Client: The target is a rhodanese domain-containing protein from unclassified Gammaproteobacteria. Its site combines loops with parts of helices and strands.

Target sequence: MLKTLMFVPMFCMAFSAFAETKAPEFIDGTKRVTAEEVVELATNTPDLIIIDARKTSDRESAGWIEGSVGLPDYDTDAESLARHVPSKATPVLFYCNGVKCGRSVKSSKIAIESGYKNIYWFRGGWEEWTEKGMPETH

Starting nanobody, numbered sequentially like the target: EVQLVESGGGLVQPGGSLRLSCVGSGRTSRNLIGGWYRQAPGQEPEFLARITVLGTTAYADSVKGRFTISRDLAKSTVYLQMDYLKPEDTAVYYCNAYDGLSSDPAWGQGTQVTVSS

Folding the sequences together gives this model.
Amino acid sequence: MLKTLMFVPMFCMAFSAFAETKAPEFIDGTKRVTAEEVVELATNTPDLIIIDARKTSDRESAGWIEGSVGLPDYDTDAESLARHVPSKATPVLFYCNGVKCGRSVKSSKIAIESGYKNIYWFRGGWEEWTEKGMPETH
Amino acid sequence: EVQLVESGGGLVQPGGSLRLSCVGSGRTSRNLIGGWYRQAPGQEPEFLARITVLGTTAYADSVKGRFTISRDLAKSTVYLQMDYLKPEDTAVYYCNAYDGLSSDPAWGQGTQVTVSS
């Protein structure tokens, strides 16, 4: 008589939990910034490159930070970063949708591993930008 | 996909002026962002100037007040007006531009600028 013990695999619960968790509070090797600090950086740092790590469809539909360039996290590697950010000393800022978005975390970590030395991370992302009434590009 | 061609480089005496052009061809974008960089032998590329789709400009401190970036969207062209040129400005000058929302930038082949007495 075969007893079927339906044991729910522990890894299924882990995937659900990760899908709803917030991005970390800090990323070692970056300087976390607010929307106001992004404006200050863009004003005072002429060579700053702002990278939108969102999916292209999200950037197109929602709008973006003026002067930012689209490079989704899934297209980000050492070679694509070098095409966008020609020097390792060039200040680069990553953002995505907001505190529940892991895309800018992934892109920031790739930049750290690639040797970029001036990395800013805008954790609040597009959601904070729009909530604070900052200028939008569509 | 945008293809870029720089022109306007050459030999000029200190204190002189040059105007660089960066002409885009192929697919053009309403979101064209143009930038200028330069590279001297054995050095990393140096940012010079950027102009956004909305016309906002930014300049490196080393060229602010001497260089002016501009564009003509109808001609798909970005310009760099360079005044009061110095021997230190001697380099290959490159432009870049974006052809869309998430495409990699296109880079030109470079144009040589030589400032010597």

Consultant: Structures and binding effects here are all computed; no binder was made or tested.

Client: Binder L101, in CDR3, rests against target E60 and W64. What does L101R do?

Consultant: It is predicted to be tolerated, without gain, so leucine stays. Arginine only grazes target T56, E60 and W64, forming no steady salt bridge, and binder N31 loses target W64.

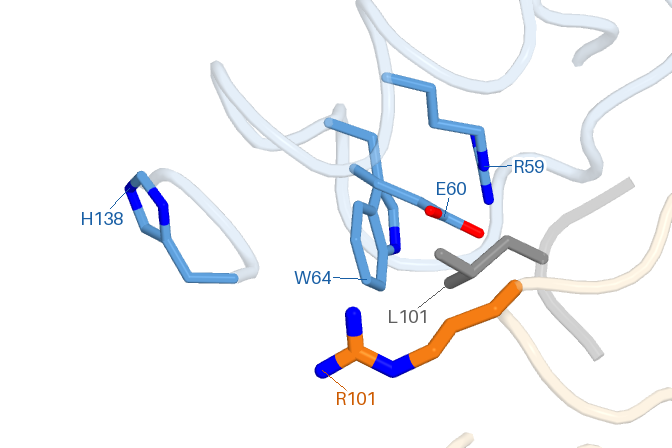
L101R, old side chain gray and new orange, with target R59, E60 and W64 in blue. Dashes in these pictures mark polar contacts in a single prediction; the text counts only contacts that most of the models share.

Client: And V53Y, in CDR2, where valine has no lasting contact?

Consultant: This swap is predicted to strengthen binding and is kept. Tyrosine lies against target T137 and hydrogen-bonds to it, probably thanks to its longer reach and hydroxyl.

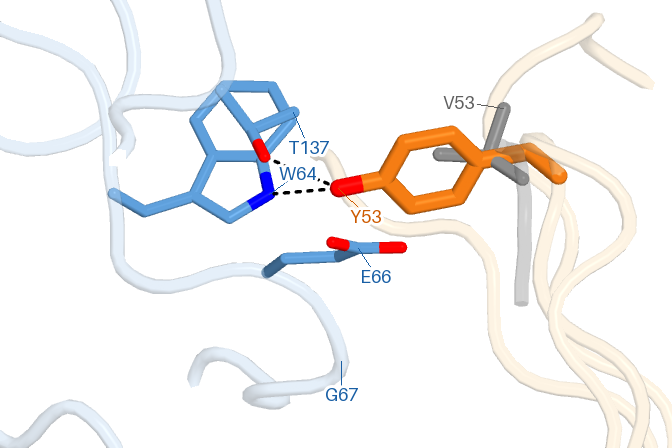
V53Y with target W64, E66 and T137.

Client: What if Y53W replaces that partner of target T137?

Consultant: It is predicted to be very damaging. No reliable pose emerges; perhaps tryptophan is too broad, or the hydroxyl is missed.

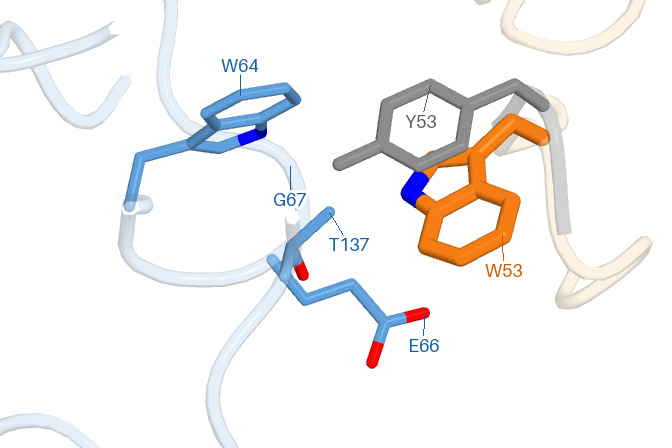
Y53W with target W64, E66 and T137.

Client: I33S/Y98G? In CDR1, I33 touches target G67; in CDR3, Y98 covers target V69 and H84, hydrogen-bonding to the latter's backbone.

Consultant: The pair is predicted to weaken binding greatly. Neither replacement holds a contact. Lost nonpolar packing is a likely cause, though neither swap is isolated.

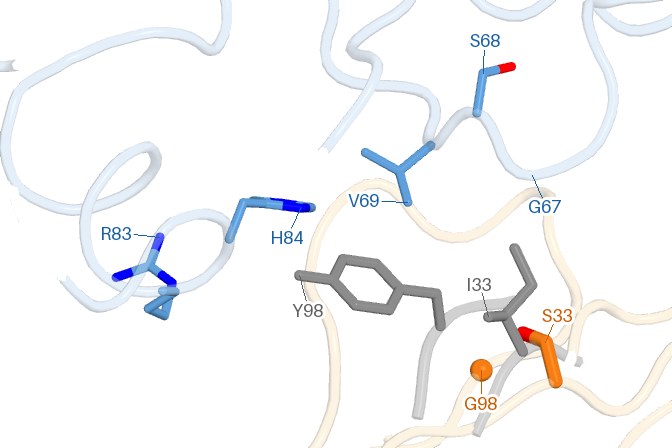
I33S/Y98G with target G67, V69 and H84.

Client: Consider R50Y/Y53T/G100Y. Binder R50 hydrogen-bonds to the target backbone at P46 and L48, Y53 to target T137, and G100's backbone to target R59.

Consultant: This candidate is predicted to be severely damaging. It cannot be placed with confidence, possibly because three hydrogen-bonding positions change at once.

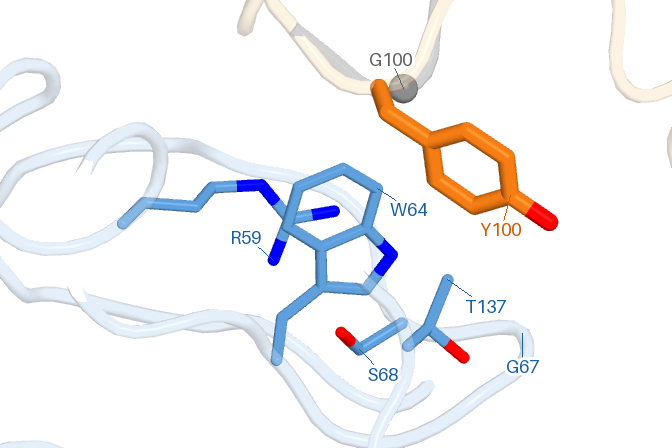
G100Y, overlaid on the earlier pose, with target R59 and W64.

Client: How about T52K/Y98L/D104Y? Binder T52 brushes target E66, Y98 holds target V69 and H84, and D104 forms a salt bridge with target R83.

Consultant: Together they are predicted to weaken binding sharply. Without a dependable pose, contacts cannot tell us which swap is responsible.

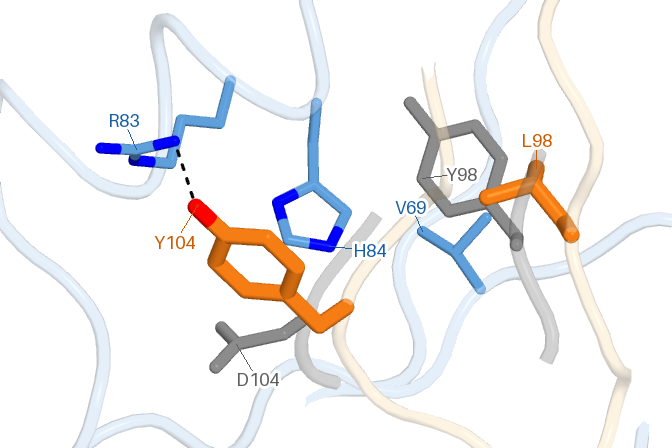
Y98L/D104Y with target V69, R83 and H84.

Client: And Y53I, changing the tyrosine bonded to target T137?

Consultant: Isoleucine is predicted to be highly damaging, and the pose is uncertain. Losing the hydrogen bond is at most a partial explanation, since the original valine lacks it too.

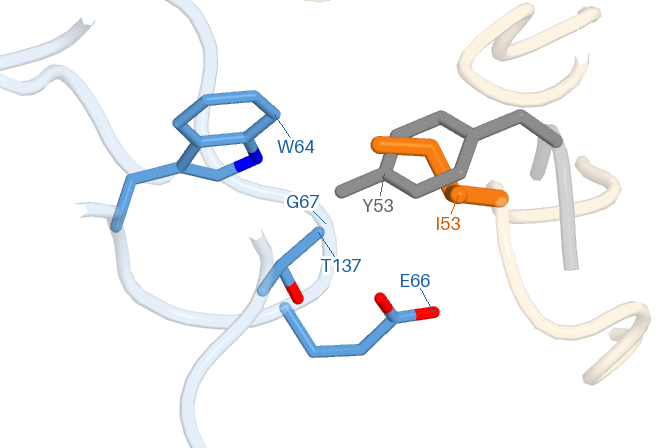
Y53I with target W64, E66 and T137.

Client: In CDR3, P105 sits against target R83 and H84. What about P105K?

Consultant: It is predicted to weaken binding greatly, leaving V53Y alone as the best design so far. No convincing complex forms; lysine's length, or its positive charge beside target R83, may be responsible.

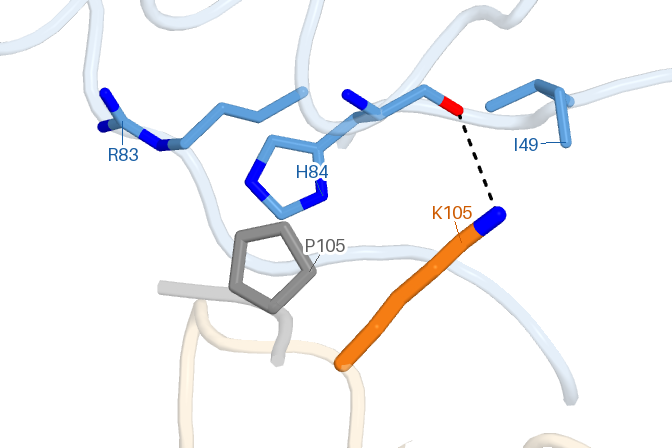
P105K with target I49, R83 and H84.

Client: What of Y98L/P105A? Binder Y98 touches target V69 and H84, and P105 touches target R83 and H84.

Consultant: This pair is predicted to strengthen binding greatly and becomes the best design so far. Both residues keep those packing partners, although the tyrosine's hydrogen bond and binder D104's salt bridge disappear. Smaller nonpolar side chains may fit more comfortably, but the contacts do not explain the gain, and neither swap can take sole credit.

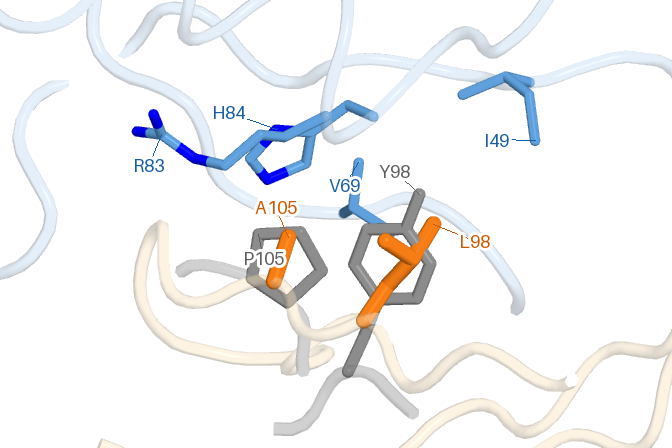
Y98L/P105A with target V69, R83 and H84.

Client: From there, Y53S/D99S/L101Y? Binder Y53 now hydrogen-bonds to target W64, D99 skims target V69 and G70, and L101 meets target E60 and W64.

Consultant: The combination is predicted to leave binding about unchanged and is not kept. Binder S99 makes a backbone-to-backbone hydrogen bond with target G70, and Y101 lies against target T56 and E60. Binder N31 and T52 engage target W64 and E66 respectively, but S53 holds nothing and S103 loses target L71. Gains and losses may cancel.

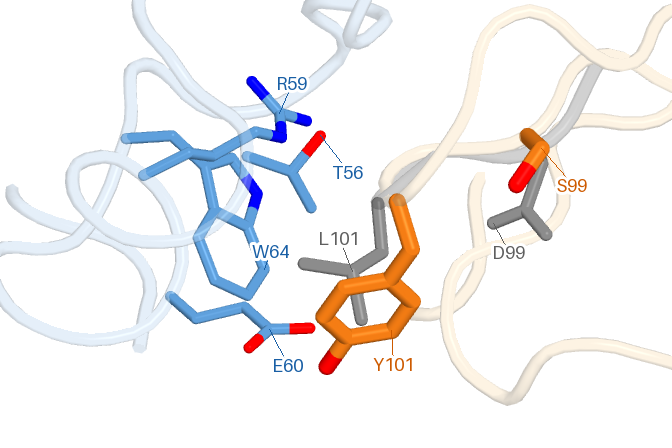
D99S/L101Y with target T56, R59, E60 and W64.

Client: In CDR2, A58 touches target P46. How does A58F fare?

Consultant: It is predicted to be damaging, so alanine stays. The ring finds only the same proline, suggesting that extra bulk is awkward here.

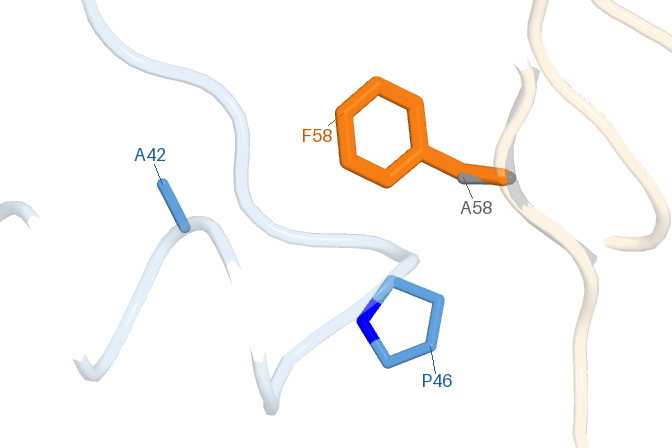
A58F with target A42 and P46.

Client: And G34T/D99S/L101Y? In CDR1, G34 has no stable contact; binder D99 skims target V69 and G70, and L101 meets target E60 and W64.

Consultant: This candidate is predicted to be advantageous and is carried forward. Binder Y101 rests on target T56 and hydrogen-bonds to E60. Binder S99 and S102 both pair their backbones with that of target G70, while S102 also touches target L71 and hydrogen-bonds to D75. That apparently outweighs binder G100 losing target R59, and S103 losing target L71 and H84. Binder T34 makes no steady contact. The earlier candidate with D99S/L101Y lacks both T34 and Y53, so either could account for the difference.

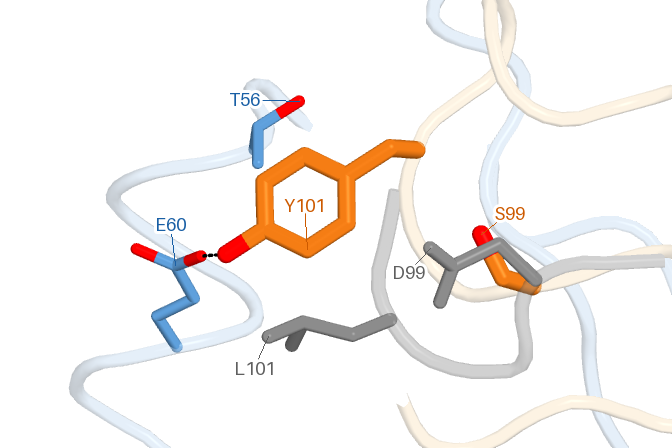
D99S/L101Y, with the old binder overlaid on the new pose, beside target T56 and E60.

Client: What about T28S/G100V/Y101R? Binder T28 has no regular partner, G100 grazes target T56, R59 and G70, and Y101 engages target T56 and E60.

Consultant: These swaps are predicted to weaken binding and are dropped. Binder V100 touches target W64 and bonds through its backbone to target R59, but R101 makes only glancing contacts and S28 none. Despite gains at target R83 and H84, both backbone bonds to target G70 vanish, as does packing on target T137, which may explain the decline.

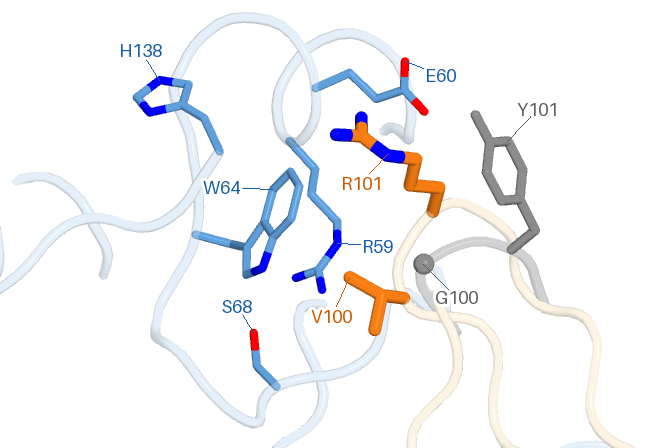
G100V/Y101R, with the old binder overlaid on the new pose, beside target R59, E60 and W64.

Client: And G100W alone, at that glycine grazing target T56, R59 and G70?

Consultant: It is predicted to be very damaging. Tryptophan leans on target R59 and W64, and its backbone bonds to R59, yet binder S102 loses its bond to target D75. The loop may need glycine's small size or flexibility.

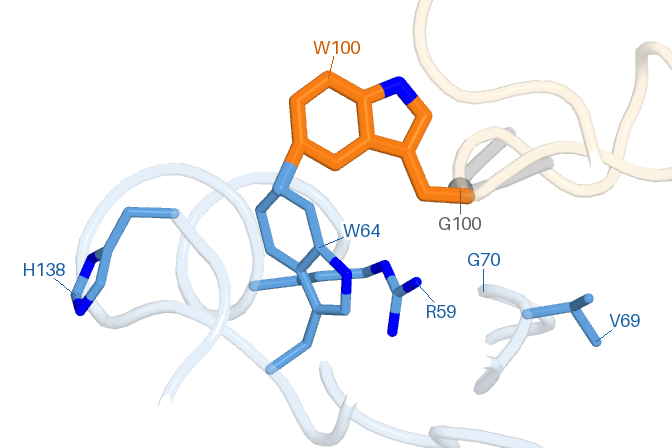
G100W with target R59, W64 and G70.

Client: In CDR1, what does S29L/I33V/T34V do? Of these, only I33 has a steady partner, target G67.

Consultant: The trio is predicted to weaken binding. Binder V33 touches target V69 instead, while L29 and V34 hold nothing. Binder Y53 trades packing on target T137 for a bond to target G67's backbone. The loops may sit less well, but no single swap can be blamed.

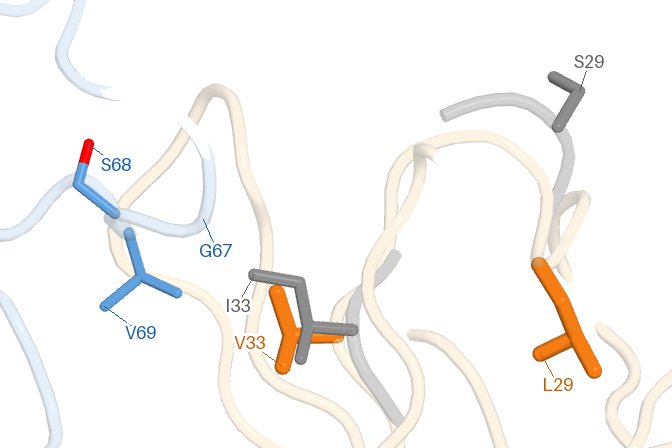
S29L/I33V with target G67, S68 and V69.

Client: Which design is best overall?

Consultant: The one carrying G34T/V53Y/Y98L/D99S/L101Y/P105A. Its interface is confidently modelled, and the swaps together are predicted to strengthen binding greatly over the start.

Final sequence: EVQLVESGGGLVQPGGSLRLSCVGSGRTSRNLITGWYRQAPGQEPEFLARITYLGTTAYADSVKGRFTISRDLAKSTVYLQMDYLKPEDTAVYYCNALSGYSSDAAWGQGTQVTVSS

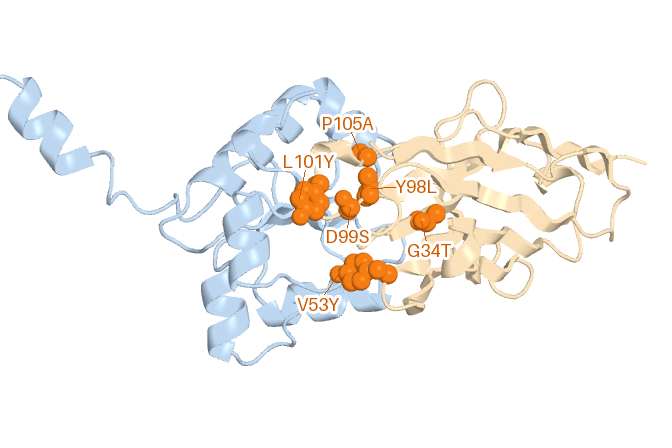
The final complex, target pale blue and binder pale orange, with changed side chains as orange spheres.

Client: What does this target want from a binder?

Consultant: In CDR3, the predictions favor the compact nonpolar pair L98 and A105 over target V69 and H84, serines at 99 and 102 with their backbones along target G70, glycine at 100, and tyrosine at 101 reaching target E60. In CDR2, they favor tyrosine at 53, offering a ring and hydroxyl near target T137 and W64.

Retained residues complete the interface: binder R50 bonds to the target backbone at P46 and L48, with binder F47 and a small A58 covering target P46. Binder I33 meets target G67, and framework Y37, P45 and W107 surround target P86.

The predictions argue against bulky rings at binder 58 and 100, tryptophan or isoleucine at 53, lysine at 105, and stripping back 33 and 98 together.